The target is the toxin component of a RelE-family toxin-antitoxin system from Lactobacillaceae.

Target sequence: MEVNFYQAGCKNFFKKHVQQTDLIKSRITAAIDQERLTGMSKVKLASRHRVNGCPVYEFRLNLGKIGSARLAFTVANEQATVYFISSKLQKSSFSHDVERIIEKIC

Starting nanobody, numbered sequentially along the chain: EVQLVESGGGLVQPGGSLTLSCAASGFTISTHTSAWYRQAPGKKRELVAGIYSGGRKYYMDSVKGRFTISRDNAKNSVYLQMNSLRAEDTAVYYCATFELRATEDGYEVAQDLWGQGTLVTVSS

Predicted structure:
């Protein structure tokens, strides 16, 4: 599955991890691919709102020494788009930030 | 006793081919995401190709059509077939793997392993 990263929602996270960007993207891609293949059992909805008709999913990813993150993404037509990544692990704070990001998409 | 061992590097002329091998011991490679990275002198390590535990493959644009990653679960090994080699492909090539373990609300990266590297030199 191809995974795209929405710049406005992901750039601040990747700025904190400039030297590990490719590694982190590979790990996120592997996690999304595994979740899809196992029936989407670990995700929750990140927002009541959809992006282009697609539900916005979220899960936590512990990246080992790099730290933990929560990410919001959509899946359509064998593609995923990650709209937001944050080290803020609290659900309510994360959901608020996700909604701010996706409301800018027209 | 968990390890990755690369082999198959060497000196080759431009346009030539090499096959790199990465043998895993102490764990089952098919439960891991595996990738090849390379690092040329004075440059940052870069991702070359990978194969997810589910078998889907991915490549950097600069190697698409020239390189092929594969996995042989019976031999517990990952391979990188490199064709149409160019001088800019000269680098130390590293095999790396990790496992994703499910948690209640997501995943965690575990067993992050790297081989020692194998040198590929493309020179006339």
């Amino acid at each position: 599955m191809e995974v795209n990263f929405y710049q406005a929602g992901c750039k601040n996270f990747f700025k904190k991890h400039v030297q590990q960007t490719d590694l982190i993207k590979s790990r996120i891609t592997a996690a999304i691919d595994q979740e899809r293949l196992t029936g989407m059992s670990k995700v929750k909805l990140a927002s009541r709102h959809r992006v282009n008709g697609c539900p916005v999913y979220e899960f936590r990813l512990n990246l080992g020494k790099i730290g933990s993150a929560r990410l919001a993404f959509t899946v359509a037509n064998e593609q995923a788009t990650v709209y937001f990544i944050s080290s803020k692990l609290q659900k309510s704070s994360f959901s608020h930030d996700v909604e701010r990001i996706i409301e800018k998409i027209c | 006793e968990v390890q990755l061992v690369e082999s198959g590097g060497g000196l080759v002329q431009p346009g030539g081919s090499l096959t790199l091998s990465c043998a895993a011991s102490g764990f089952t490679i098919s439960t891991h995401t595996s990738a090849w990275y390379r690092q040329a002198p004075g440059k940052k390590r870069e991702l070359v190709a990978g194969i997810y535990s589910g078998g889907r493959k991915y490549y950097m644009d600069s190697v698409k059509g020239r390189f092929t990653i594969s996995r042989d679960n019976a031999k517990n090994s990952v391979y990188l077939q490199m064709n149409s080699l160019r001088a800019e492909d000269t680098a130390v090539y590293y095999c790396a793997t990790f496992e994703l373990r499910a948690t209640e609300d997501g995943y965690e990266v575990a067993q992050d392993l790297w081989g020692q590297g194998t040198l590929v030199t493309v020179s006339s």

All structures and binding outcomes here are computed, and none is measured.

## Variant 1: F98M, V109S

In the binder's CDR3, F98 rests on target R27 and A30, while V109 touches target R27 and L63 and forms a backbone hydrogen bond with N62. If F98M and V109S go ahead, the starting design is predicted to remain much the better binder. No reliable pose emerges, so lost nonpolar packing is only a possible reason.

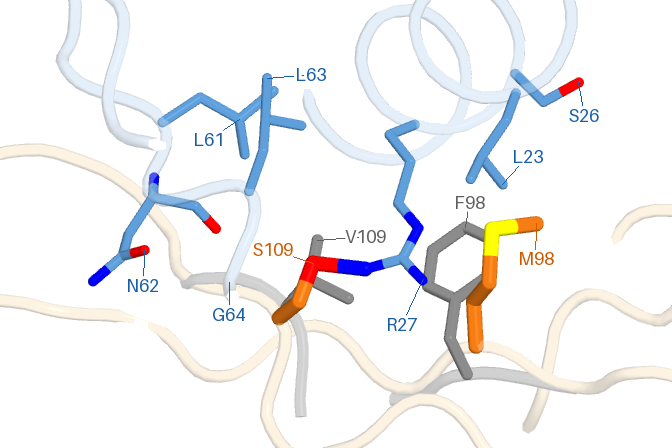
F98M and V109S near target R27, N62 and L63, with old side chains gray, new ones orange and target residues blue. Here and below, any dashes link polar atoms that lie close in one sampled model; only those that persist from model to model count as bonds in the text.

## Variant 2: R56K, F98L

R56, in CDR2, touches target M1, and F98 covers target R27 and A30. Predicted affinity following R56K and F98L decreases relative to the start. K56 forms a salt bridge with target E78 but approaches the like-charged R36, and L98 keeps only target R27. Repulsion or reduced packing could be responsible.

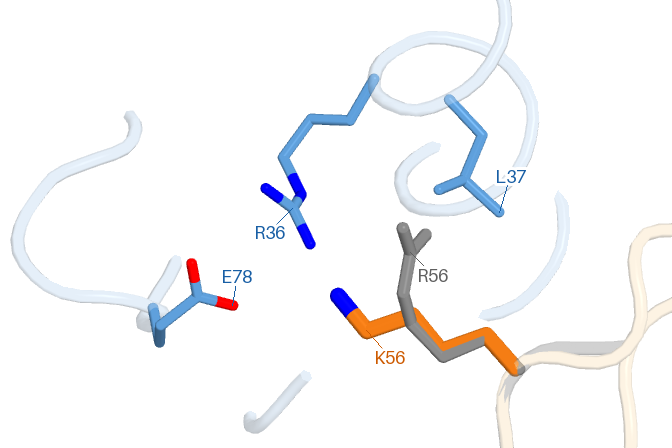
R56K near target R36, L37 and E78, with the old binder laid onto the new pose.

## Variant 3: L100V, A102P, T103I

In CDR3, L100 lies against target A30, A31 and Q34, A102 grazes target K42, and the T103 backbone hydrogen-bonds to that lysine. After L100V, A102P and T103I, the binder is predicted to bind tighter, and all three carry forward. These contacts persist, and V100 adds a backbone hydrogen bond to target Q34. Proline may also stiffen the loop, but the contributions cannot be separated.

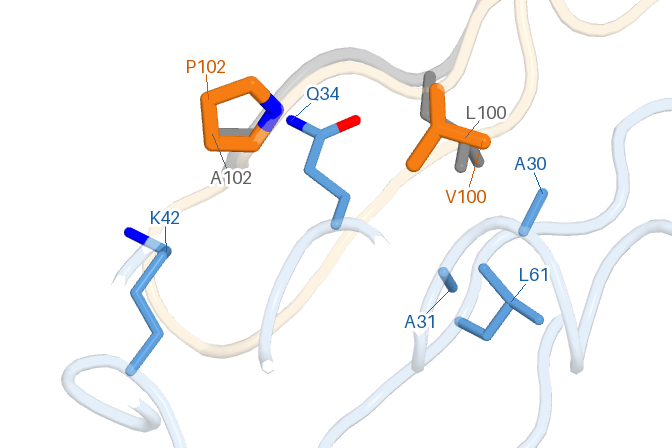
L100V and A102P beside target A30, A31, Q34 and K42.

## Variant 4: H32Y

H32, in CDR1, has no lasting target contact. With H32Y, the binder is predicted to fall far behind the best design so far. Y32 makes no lasting contact either, but the pose shifts, and binder R56 and Y58 lose their links to target M1 and S26. The effect is probably indirect.

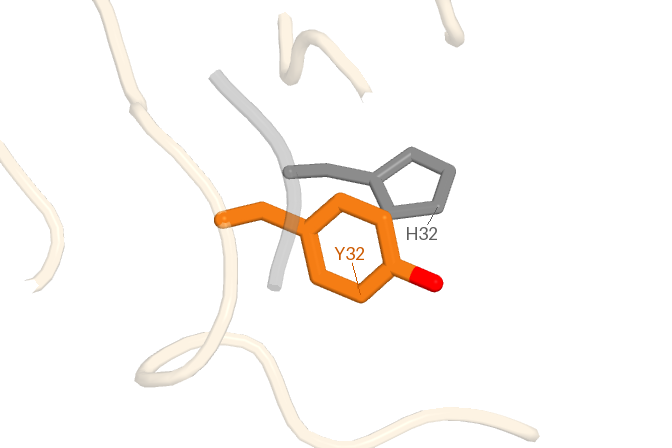
H32Y, with no target residue close enough to draw.

## Variant 5: Y52D, R56G, D112G

In CDR2, Y52 rests on target T29 and A30, and R56 on target M1. CDR3's D112 forms a salt bridge with target R27. Modelled affinity following Y52D, R56G and D112G drops sharply. In a shifted pose, D52 only brushes target Q34 and T38, and neither glycine holds a contact. Losing packing and a charge pair together probably unseats the binder.

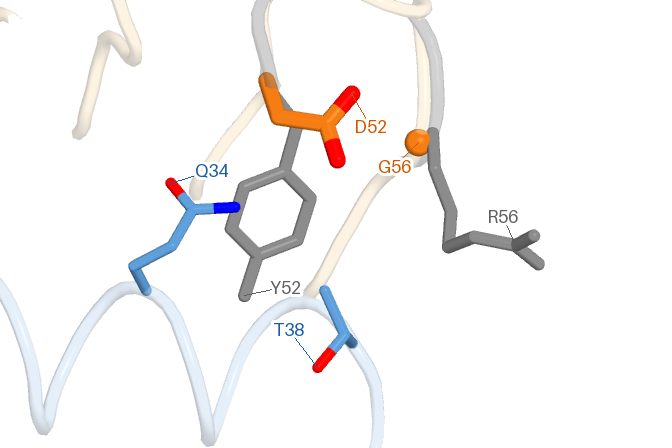
Y52D and R56G with target Q34 and T38, the old binder laid onto the new pose.

## Variant 6: P102D, D105A, V109E

P102 grazes target Q34 and K42. D105 and V109 pair backbones with target R60 and N62, while D105 also forms a salt bridge with target R70 and V109 touches target R27. After P102D, D105A and V109E, the binder is expected to bind far more loosely. The model finds no dependable pose, though charge at a nonpolar packing position such as 109 may contribute.

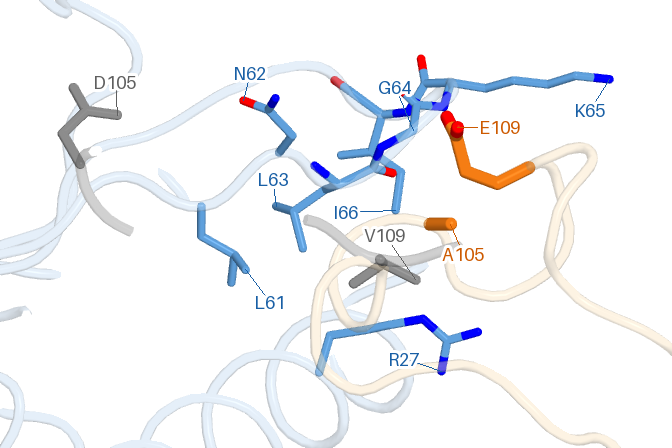
V109E and D105A with target R27, N62 and L63, the variant laid onto the earlier design's pose.

## Variant 7: D105S, E108N

D105 lies against target R60 and pairs its charge with R70, while E108 touches target N62. If D105S and E108N are made, the best design so far is predicted to stay ahead. N108 still touches target N62, but S105 keeps only the backbone pairing with R60. This suggests that the acidic side chain matters beside these arginines.

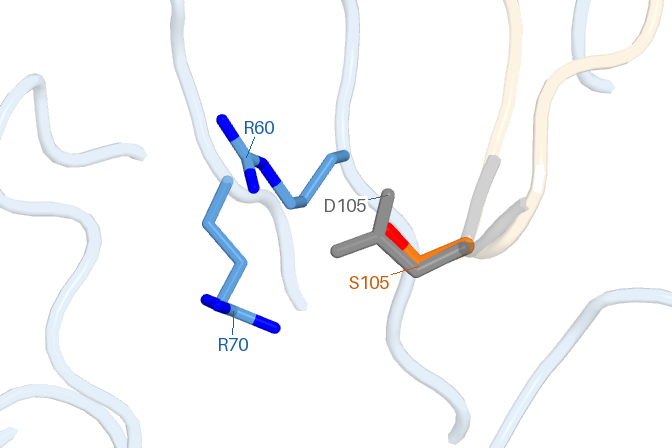
D105S beside target R60 and R70.

## Variant 8: I29L

I29, in CDR1, has no persistent target contact. Predicted affinity following I29L increases over the best design so far, and the substitution is kept. L29 also stays off the target. Binder Y107 gains a hydrogen bond to target T38, Y58 trades its hydrogen bond with target S26 for packing, and V100 loses its bond to target Q34. These mixed changes do not clearly explain the gain.

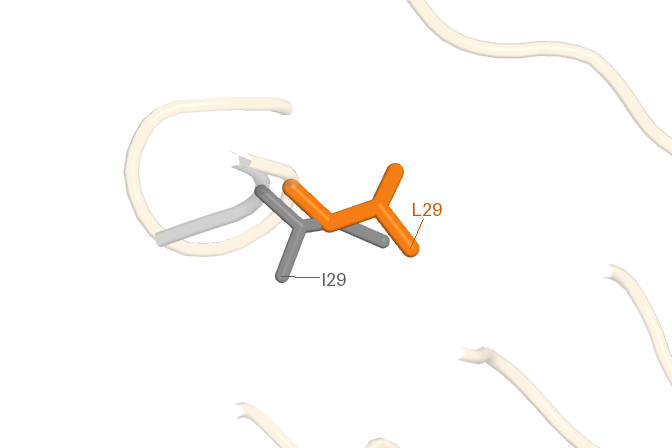
I29L, with no target residue close enough to draw.

## Variant 9: R56N, Y107H

R56 now engages target M1 and D33. CDR3's Y107 nestles among target A31, Q34, E35, K42 and F59, hydrogen-bonds to E35 and T38, and pairs backbones with R60 and N62. After R56N and Y107H, the binder is predicted to bind much more loosely. N56 only skims its former partners, and H107 loses target Q34 and T38. Both replacements may be too short.

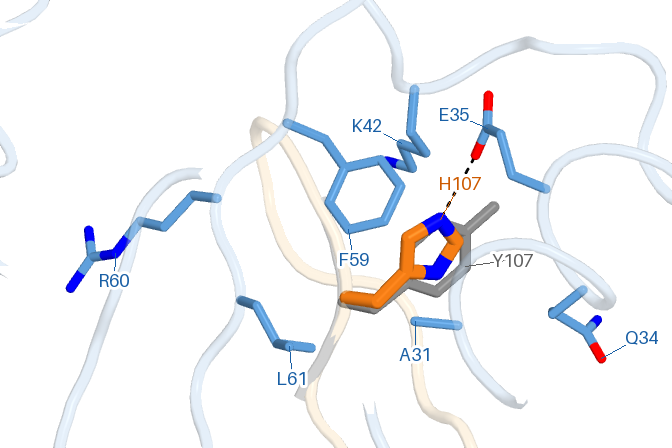
Y107H among target A31, Q34, E35, K42 and F59.

## Variant 10: T33V, G54S

CDR1's T33 brushes target A30, and CDR2's G54 has no lasting contact. With T33V and G54S, the variant is predicted to outperform the best design so far, and both carry forward. Neither position gains contacts, although binder F98 picks up target S26 and binder Y52 leaves target A30. The reason for the improvement is unclear.

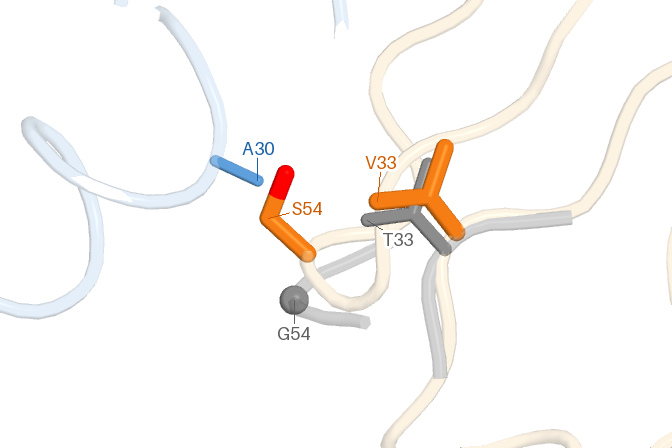
T33V and G54S with target A30.

## Variant 11: F98W

F98 lies across S26, R27 and A30 on a target helix. Computed affinity following F98W falls far below that of the best design so far. W98 reaches target L23 but leaves A30, and binder D105 loses its salt bridge, by now with target R60. The larger ring may seat CDR3 less well.

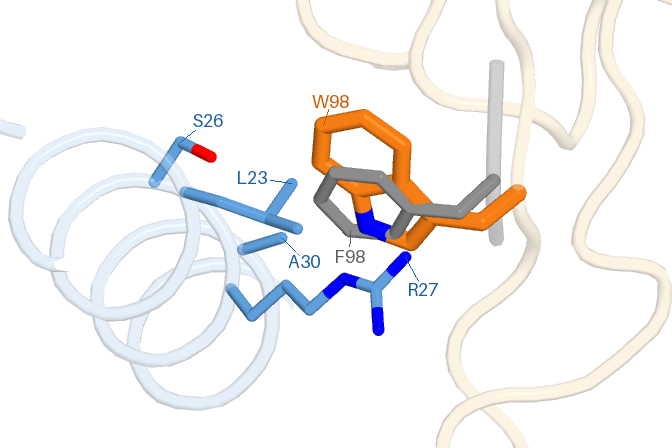
F98W against target L23, S26, R27 and A30.

## Variant 12: Y107W, E108N

Y107 hydrogen-bonds to target E35 and T38, and E108 touches target N62. After Y107W and E108N, the binder is expected to bind much more weakly. Both keep their packing partners, but W107 lacks the bond to target T38, and binder V100 loses target A31. Tyrosine's hydroxyl and size may matter, although E108N could share the cost.

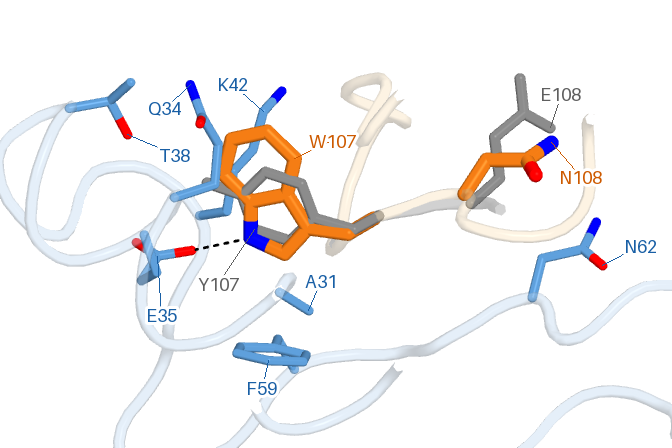
Y107W and E108N near target E35, T38, F59 and N62.

## Variant 13: F98Q, D105W

F98 covers target S26, R27 and A30, and D105 forms a salt bridge with target R60. If F98Q and D105W go ahead, the best design so far is predicted to remain far stronger. Q98 only skims the helix, and W105 keeps its backbone pairing but turns its side chain to target K44. Lost aromatic packing and lost charge are both plausible causes.

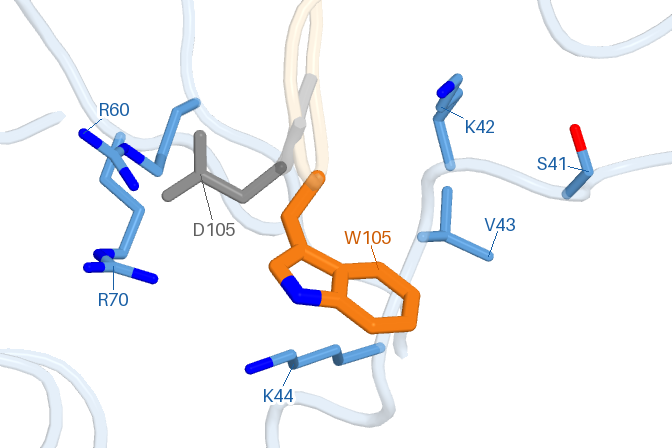
D105W near target K44, R60 and R70.

## Variant 14: V109L

V109 sits against target R27 and L63. Predicted affinity following V109L decreases steeply. L109 keeps the backbone pairing with target N62 but touches L61 instead of L63. Binder K44 and L47, in the framework, and Y52 lose target Q19, D22 and S26. Compact, beta-branched valine probably suits this strand pairing better than the longer leucine.

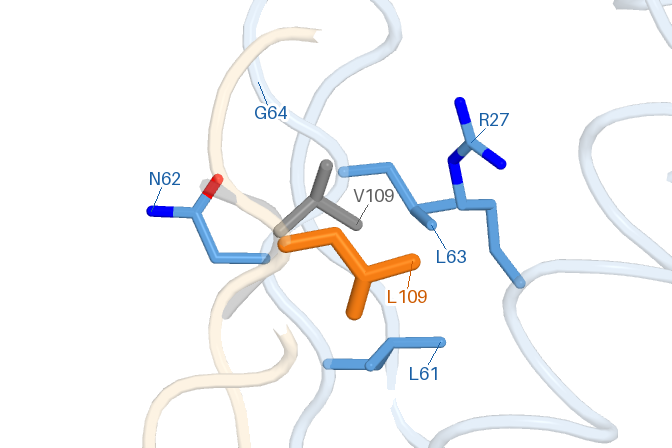
V109L beside target R27, L61, N62 and L63.

## Variant 15: D105W

D105 meets target R60 through backbone pairing, packing and a salt bridge. After D105W alone, the binder is predicted to bind far more loosely. Of these contacts only the backbone pairing survives. W105 leans on target K44, and binder I103 loses its hydrogen bond to target K42. The tryptophan is thus costly without F98Q, probably because bulk cannot replace the charge pair.

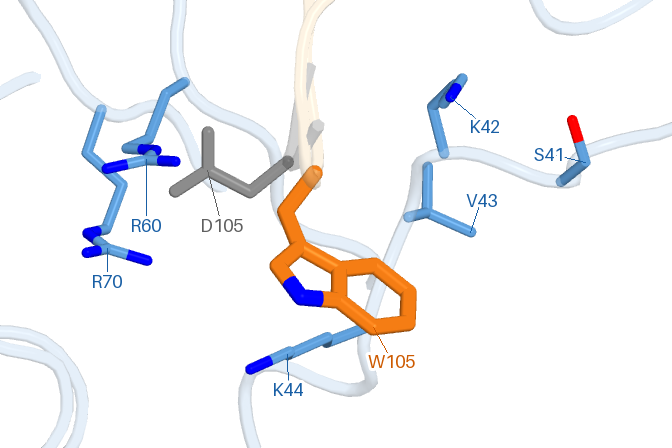
D105W with target K42, K44, R60 and R70.

## Variant 16: H32Y

H32 still has no persistent target contact, though CDR1 now carries L29 and V33. If H32Y is made here, the best design so far is expected to keep a wide lead. Y32 stays off the target, while binder contacts with target Q19, D22 and S26 disappear. The larger ring may disturb how the binder's loops sit together.

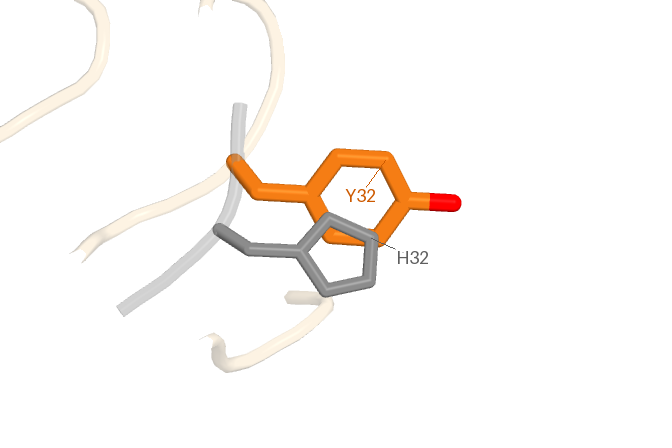
H32Y, with no target residue near enough to show.

## Variant 17: D105Y, Y107L

D105 pairs with target R60, and Y107 hydrogen-bonds to target E35 and T38. Modelled affinity following D105Y and Y107L decreases greatly. Y105 touches target R60 with neither salt bridge nor backbone pairing. L107 keeps most of its packing but loses the side-chain hydrogen bonds. Packing alone seems insufficient in this polar region.

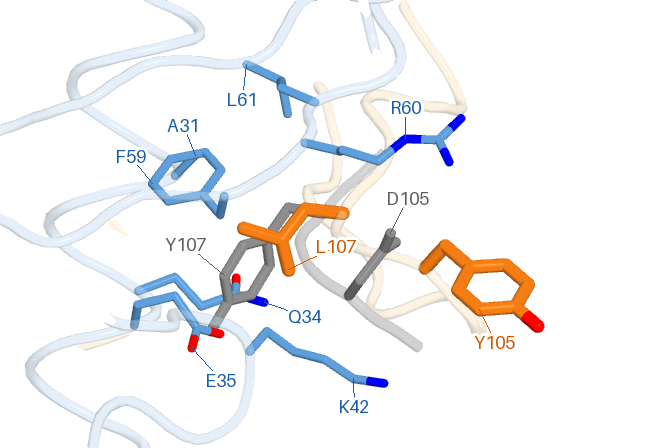
D105Y and Y107L near target E35, K42, F59 and R60.

## Variant 18: P102D

P102 only grazes target K42. After P102D, the binder is predicted to bind much more loosely. D102 lies against that lysine, yet binder contacts with target Q19, D22 and S26 are lost. Proline probably contributes by shaping CDR3, which a closer local contact does not make up for.

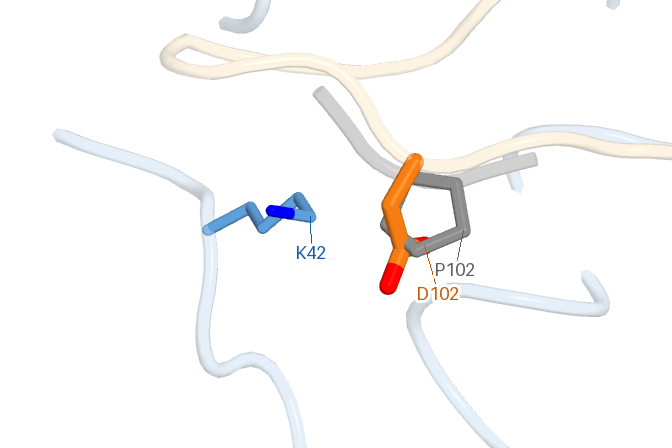
P102D beside target K42.

## The resulting design

The best design overall is variant 10, carrying I29L, T33V, G54S, L100V, A102P and T103I. It is predicted to bind far better than the start, with a confidently modelled interface.

Final sequence: EVQLVESGGGLVQPGGSLTLSCAASGFTLSTHVSAWYRQAPGKKRELVAGIYSSGRKYYMDSVKGRFTISRDNAKNSVYLQMNSLRAEDTAVYYCATFEVRPIEDGYEVAQDLWGQGTLVTVSS

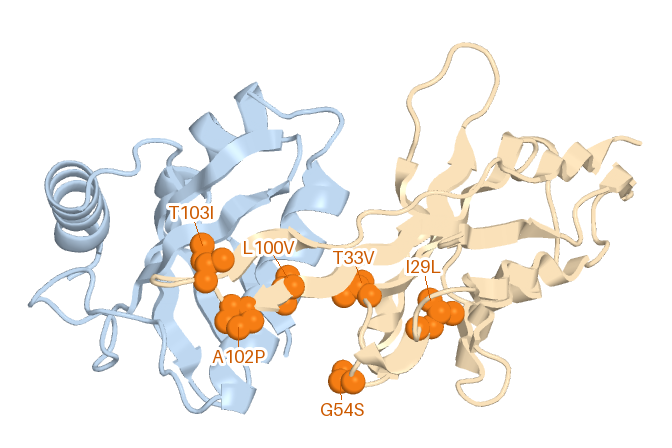
The final complex, with the target pale blue, the binder pale orange and side chains that differ from the start as orange spheres.

## What this target wants

The predictions favor a CDR3 that pairs its backbone with the target strand at R60 and N62 while covering the neighboring helix. On the strand side, they favor aspartate at binder position 105 beside the target's arginines, tyrosine at 107 to pack and hydrogen-bond to target E35 and T38, and valine at 109. On the helix side, they favor phenylalanine at 98 and a compact nonpolar residue at 100, supported by proline at 102. Binder Y52, R56 and D112 add helix packing, a contact with target M1 and a salt bridge with target R27, though none is tested alone.

The predictions disfavor extra bulk at binder positions 98 and 109, tyrosine at 32, aspartate at 102 and loss of the acid at 105. Every variant replacing Y107 also fares badly, always alongside another substitution. The predicted gains come from modest changes around the main contacts, including at positions with no lasting target contact.